The surface this antibody Fv covers on its target, a HicA family toxin of a type II toxin-antitoxin system from Bacillota, consists mainly of helix and neighboring loops, where hydrophobic side chains mingle with polar and acidic ones.

Target sequence: MTTDPMEKDVLEGILERKGFTHLNVRKHGNHLVIYSVEDDEKVNRARLTKVTAQYYQLGMADHRGKWESTPFRGTMDEMVTLLTNDFAFALAPW

Starting binder: VH: QVQLVQSGAEVKKPGASVKVSCKAFGYTFTDYGIHWVRQAPGQGLEWVGWIISLFGYTNYAQKFQGRVTMTRDTSISTAYMELSRLRSDDTAVYYCARMTGYYGSLAIWGQGTMVTVSS VL: DIQMTQSPSSVSASVGDRVTIACRASESVGKALNWYQQRPGKAPQLLIYAASRLQSGVPSRFSGSGSGTDFTLTINSLQPEDFATYYCQQQYGFTLTFGGGTKLEIK

Folding the sequences together gives this model.
Amino acid sequence: MTTDPMEKDVLEGILERKGFTHLNVRKHGNHLVIYSVEDDEKVNRARLTKVTAQYYQLGMADHRGKWESTPFRGTMDEMVTLLTNDFAFALAPW
Amino acid sequence: QVQLVQSGAEVKKPGASVKVSCKAFGYTFTDYGIHWVRQAPGQGLEWVGWIISLFGYTNYAQKFQGRVTMTRDTSISTAYMELSRLRSDDTAVYYCARMTGYYGSLAIWGQGTMVTVSS
Amino acid sequence: DIQMTQSPSSVSASVGDRVTIACRASESVGKALNWYQQRPGKAPQLLIYAASRLQSGVPSRFSGSGSGTDFTLTINSLQPEDFATYYCQQQYGFTLTFGGGTKLEIK
Repeated sequence: MTTDPMEKDVLEGILERKGFTHLNVRKHGNHLVIYSVEDDEKVNRARLTKVTAQYYQLGMADHRGKWESTPFRGTMDEMVTLLTNDFAFALAPW
Repeated sequence: QVQLVQSGAEVKKPGASVKVSCKAFGYTFTDYGIHWVRQAPGQGLEWVGWIISLFGYTNYAQKFQGRVTMTRDTSISTAYMELSRLRSDDTAVYYCARMTGYYGSLAIWGQGTMVTVSS
Repeated sequence: DIQMTQSPSSVSASVGDRVTIACRASESVGKALNWYQQRPGKAPQLLIYAASRLQSGVPSRFSGSGSGTDFTLTINSLQPEDFATYYCQQQYGFTLTFGGGTKLEIK
């Protein structure tokens, strides 16, 4: 299942309203990839992978940029809450 | 206004279990997870694990895997840490602290619960 | 897991002195490095988050610097209330790690 362009804009809006203004979102297949720009390079931070029409799986990039799967699945709001409230260390400016 | 209030001091014998509670006030409990951190007398801070308040997922430090269980009751905004098969070197103050959302920092701490394990 | 090495383990200093405490991570943690002050019998209090950002209510004599693996906490012009134990802490991935602590004692 692929992501919708509106989903990218919704996710960016949520991140901005929560104060993560250094983050951008891009779609890549069934992923919404959250990244920052550090020294003019894109650095992947996290992603939401669409599982069904309404549910996503959270993935996180390690310090080397490799994707690590998590067991966490839920709505976009639930995954963003988890990421921004419990795992915000993954989103911190460099 | 945001506050974490822990249960009172406990005295236990080796081999017993202890369950410490941490009640949240002044915020939506399910929005933030809870860390548990302990400190033996005269020693440093040692991370025990965390629980995600909304989902109930847990992650424990390897040292405590198999002996610690973290739970929560969202209806009363309370997190719990249970440590089993107690031994004398588990004597410590046990703190709960709220996950913040910033850089893994812990700005909100409970007052601590002294657990003494003695024969 | 990432190990945090704090140095020195203790330091003796006088009121008015400048003190620097070091923290080293075994792997890069970017800027996700936090500092705490703990007075005897009290819970730790957050001083600095994100390597260099002061927590609300913390005096400006405290400052932090560093990124990656090497970090410092600096206290300018020590006050009597600054004699306490200081911990660095990081969270990268799903685990937290504290440094071993630095006890700051009055000379």

Every structure and effect on binding described here is a computed estimate, and none is a measurement. Numbering runs sequentially along each chain. Binder residues are marked VH or VL, and unmarked residues belong to the target.

At the start, the second VH loop lies against F72, E78, M79, L82, D86 and F87, the first and third meet N85 and D86, and the third VL loop reaches M60 and F89. Each round modifies the template, the best design so far, and is judged against it.

The first round evaluates VL F94L, and the prediction for binding is unfavorable. The phenylalanine rests among M60, F72 and F87. Leucine may be too short to span this hydrophobic patch, but it cannot be placed reliably, so the explanation is tentative. The template keeps phenylalanine.

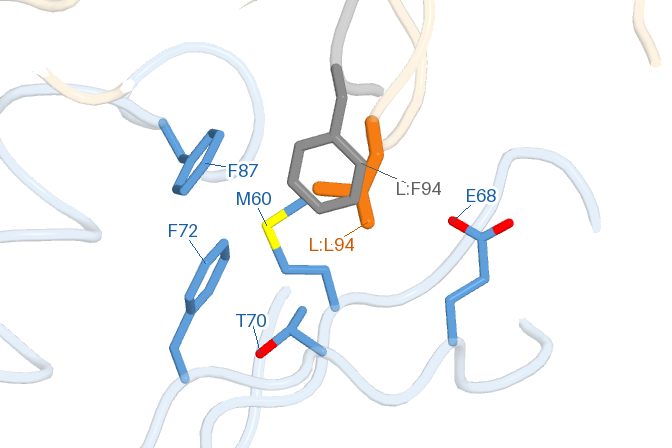
VL F94L beside M60, F72 and F87, with the old side chain in gray, the new one in orange and target residues in blue. Here and below, any dashes link polar atoms that lie close in one sampled model; the text goes by what most predictions agree on, which may be fewer bonds.

Due to VH M99L, the modelled interaction is greatly reinforced. Both side chains lie against D86 from the third VH loop. Elsewhere, VH D31 gains contact with T81, while VL Y92 loses its packing against H63. The less flexible leucine may steady the loop, though the contacts hardly explain so large a gain. This variant becomes the template.

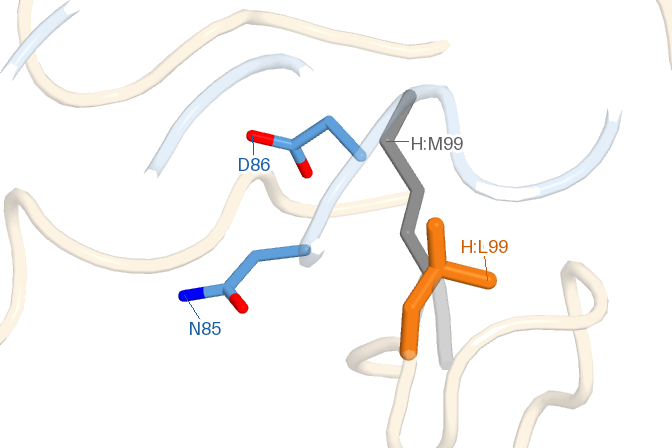
VH M99L beside N85 and D86.

The predicted consequence of VH F55Y is preserved binding. In the second VH loop, either ring covers F72 and M79, and the tyrosine hydroxyl adds a hydrogen bond to the R73 backbone. That bond may only repay the cost of removing water from the hydroxyl. The template is unchanged.

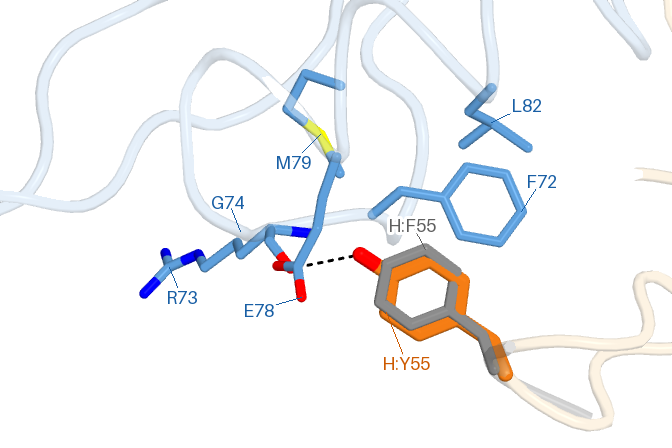
VH F55Y near F72, R73 and M79.

With VH Y103K, the computed association seems to hold. Tyrosine in the third VH loop leans on A92 and P93, whereas lysine finds no lasting partner, and VL Q91 also loses touch with F89. These contacts appear dispensable here, but lysine brings no advantage and is set aside.

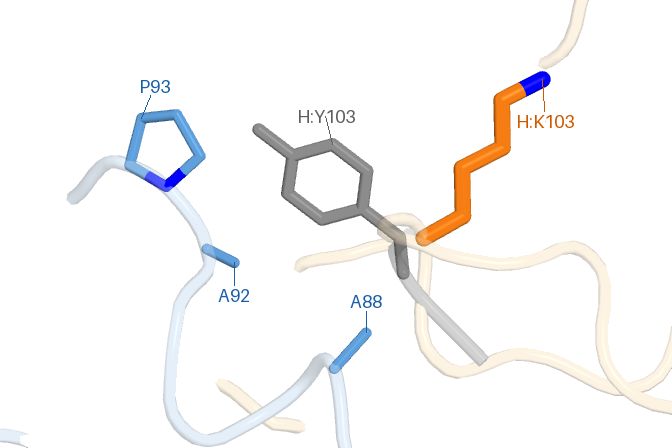
VH Y103K near A88, A92 and P93.

VH L99Q merits a look because it is predicted to impair binding severely. Glutamine still lies against D86 and adds a hydrogen bond to its backbone. VH W50 also gains D86, while VL F94 loses M60. The new bond perhaps fails to offset the burial of an amide and the lost packing. Leucine stays.

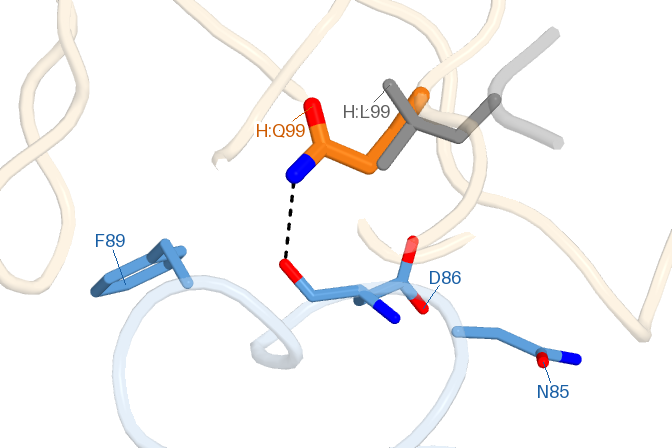
VH L99Q beside N85, D86 and F89.

When VL F94M is evaluated, the computed verdict is neutral. In this template phenylalanine touches M60, F87 and F89, while methionine touches F72 and F87. VH W50 gains contact with D86, and VL Q91 bonds to the D86 backbone. A long, pliable hydrophobic chain may adapt to this patch better than branched leucine does. Phenylalanine is retained.

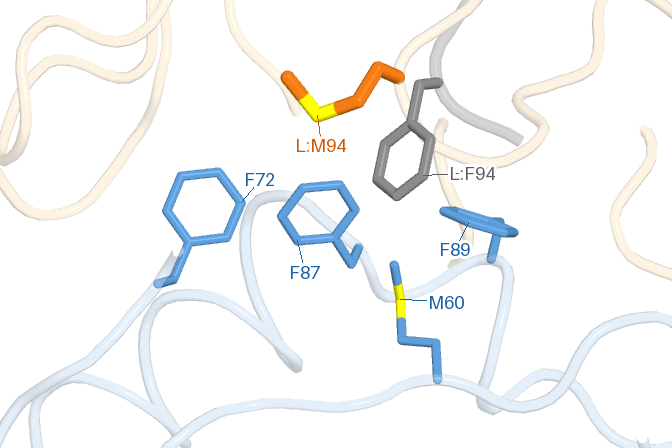
VL F94M among M60, F72, F87 and F89.

Owing to VH F55N, the predicted interaction is undermined. Asparagine only grazes F72, where the ring covers both F72 and M79, and VH I52 loses contact with D86. Since tyrosine is tolerated, this site seems to need a broad nonpolar face, which a small amide lacks. The substitution is dropped.

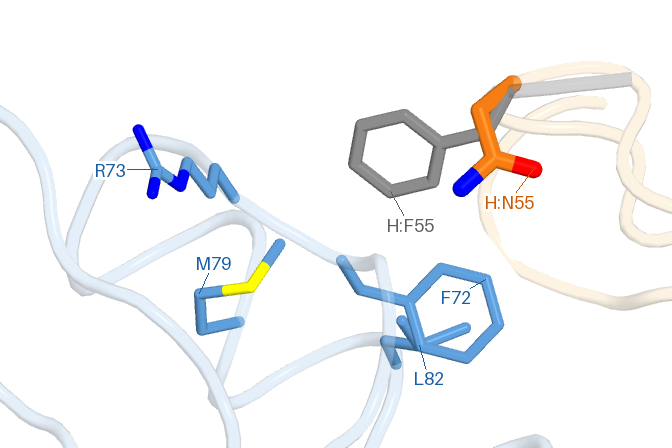
VH F55N near F72, M79 and L82.

The expected consequence of VH Y57L + VH L99N is weakened binding. In the second VH loop, leucine keeps the tyrosine's contact with F72 but gives up its packing and hydrogen bond at P71. At VH 99, short, polar asparagine merely brushes N85 and D86. Either loss could be responsible, and neither substitution is kept.

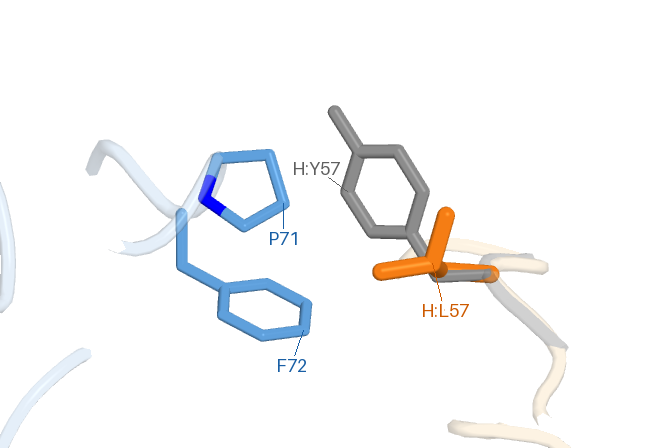
VH Y57L beside P71 and F72.

With VH Y57V, the modelled association seems to improve. Valine gives up the hydrogen bond to the P71 backbone yet stays against both P71 and F72. A compact nonpolar side chain apparently suffices for these two rings, although the contacts do not show why it does better. VH V57 joins the template.

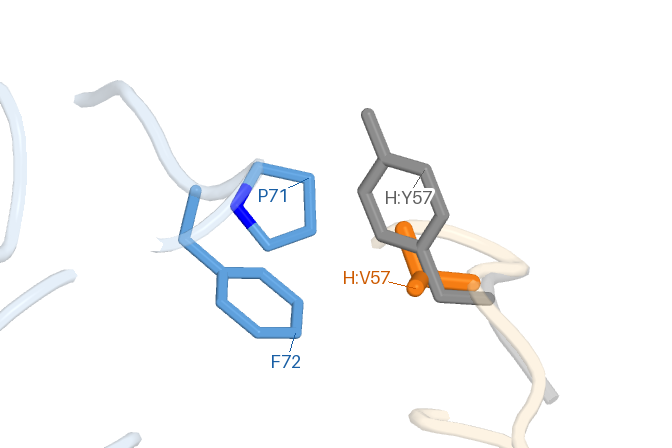
VH Y57V beside P71 and F72.

VH Y103H is of interest because it leaves predicted binding about where it is. Histidine makes no persistent contact to replace those of tyrosine with A92 and P93. As with lysine, this suggests that the position contributes little in this template. Tyrosine remains.

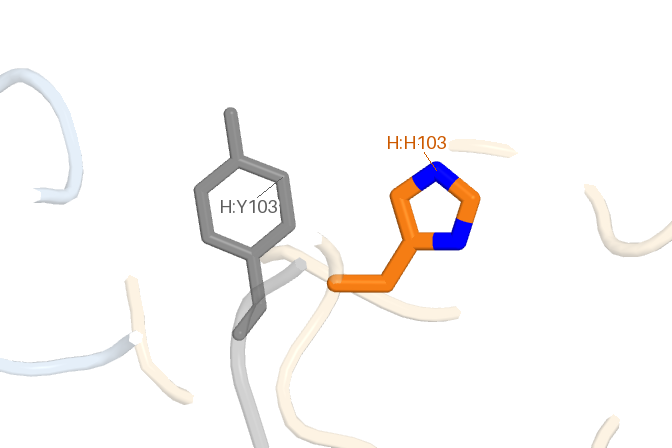
VH Y103H, with the old binder overlaid on the new pose and no target residue close enough to draw.

The next round evaluates VH F55I + VH Y102N, and the prediction is strongly unfavorable. Isoleucine keeps F72 but loses M79. In the third VH loop, tyrosine lies against F20 and bonds to the K18 backbone, whereas asparagine holds neither. VH Y103 picks up F20 and L91 without rescuing the design. Shrinking two aromatic side chains plausibly costs too much packing, though their shares cannot be separated. The template stands.

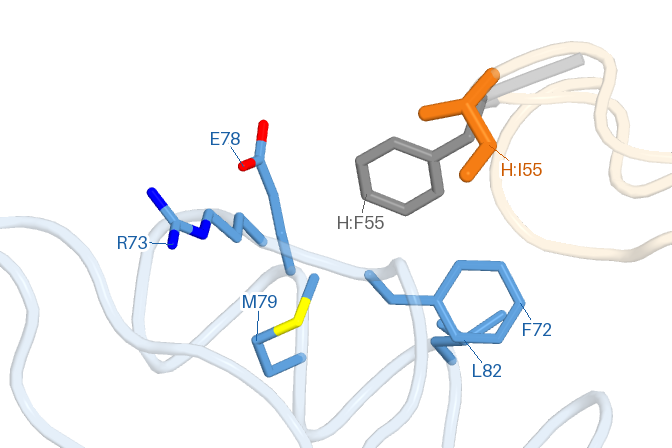
VH F55I near F72, M79 and L82.

Due to VH L99R + VH Y102V, the computed interaction is reinforced. Arginine keeps the contact with D86 and bonds to its backbone, and its positive charge may suit that acidic residue. Glutamine also bonds there and fares badly, so the bond alone is an unlikely explanation. Valine lets go of K18 but fits against F20 and P93, while VH Y103, VL A32 and VL A50 all gain contact with W94. The credit belongs to the pair, and both enter the template.

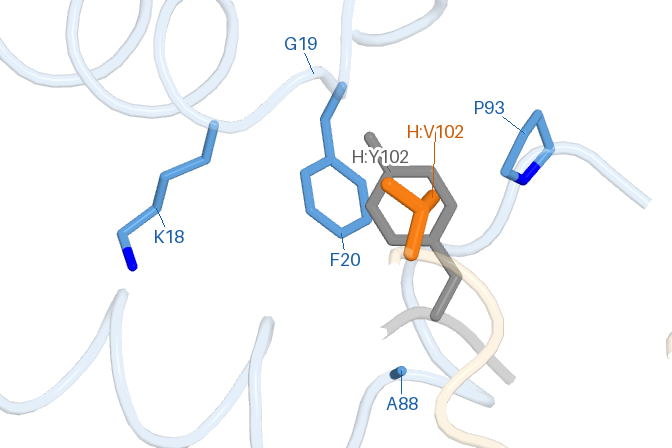
VH Y102V near K18, F20 and P93.

The modelled consequence of VL A32M is preserved binding. Alanine in the first VL loop touches W94, and methionine extends to F89 as well. The added contact may be offset by the cost of immobilizing a flexible chain. Alanine stays.

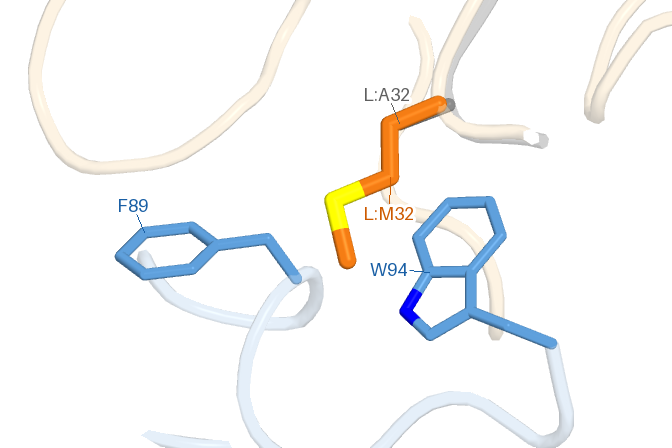
VL A32M beside F89 and W94.

With VH Y32L + VL G93M, the predicted association seems to deteriorate sharply. Leucine in the first VH loop keeps the contact with N85. In the third VL loop, glycine only skims F89, whereas methionine reaches M60 and E68. Other VL residues gain contacts, but VH D31, VH I52 and VH L54 lose T81, F87 and E78, respectively. The added bulk may tilt the binder away from its VH contacts, though either substitution could contribute. Both are discarded.

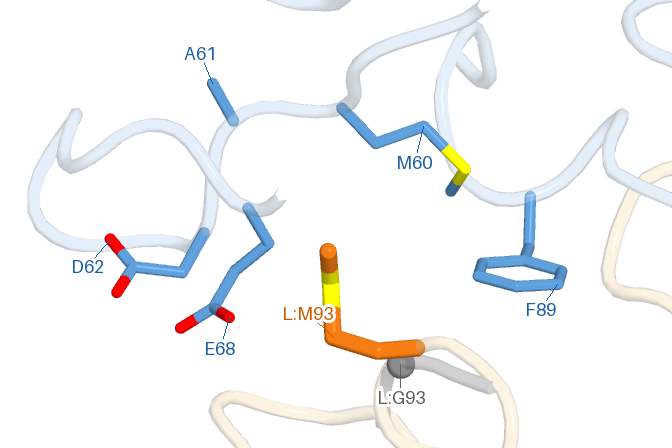
VL G93M near M60, E68 and F89, with the old binder overlaid on the new pose.

VL A32Y deserves attention because it is expected to impair binding. Tyrosine keeps alanine's contact with W94, lies against F89 and bonds to its backbone, while VL Y92 engages H63. However, VH Y103 loses W94 and VL F94 loses F89. The rigid ring may displace neighbors that flexible methionine accommodates. The template keeps alanine.

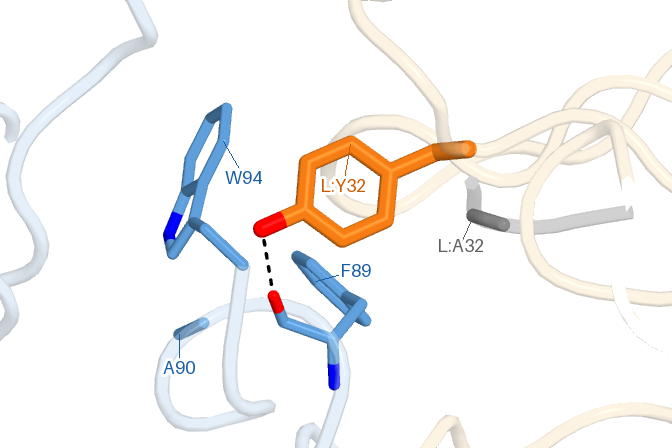
VL A32Y beside F89, A90 and W94.

The best design overall carries VH Y57V + VH M99R + VH Y102V relative to the start, and is predicted to bind far better, with a confidently modelled interface.

Final binder: VH: QVQLVQSGAEVKKPGASVKVSCKAFGYTFTDYGIHWVRQAPGQGLEWVGWIISLFGVTNYAQKFQGRVTMTRDTSISTAYMELSRLRSDDTAVYYCARRTGVYGSLAIWGQGTMVTVSS VL: DIQMTQSPSSVSASVGDRVTIACRASESVGKALNWYQQRPGKAPQLLIYAASRLQSGVPSRFSGSGSGTDFTLTINSLQPEDFATYYCQQQYGFTLTFGGGTKLEIK

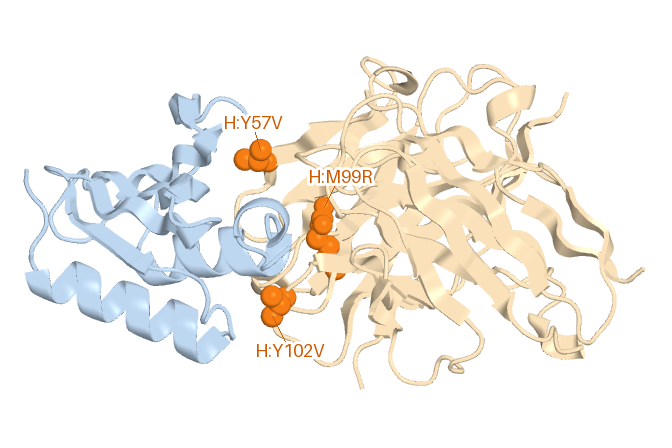
The whole final complex, with the target in pale blue, the binder in pale orange and side chains that differ from the start as orange spheres.

For this target, the predictions favor hydrophobic packing around a polar anchor at N85 and D86, which the backbones of VH D31 and VH G33 hold by hydrogen bonds. VH W50 and VH I52, neither of them varied, cover F87. VH 55 does best with an aromatic ring over F72 and M79, VH 57 with compact valine, and VL 94 with phenylalanine or methionine against F87. At VH 99, leucine serves well, and arginine paired with valine at VH 102 serves better. Alanine suffices at VL 32 beside W94, while VH 103 tolerates change, at least before it engages W94.

The predictions disfavor asparagine at VH 55, glutamine at VH 99, leucine at VL 94 and tyrosine at VL 32, along with the pairs VH Y57L + VH L99N, VH F55I + VH Y102N and VH Y32L + VL G93M. They give little reason to trade existing hydrophobic packing for an extra hydrogen bond.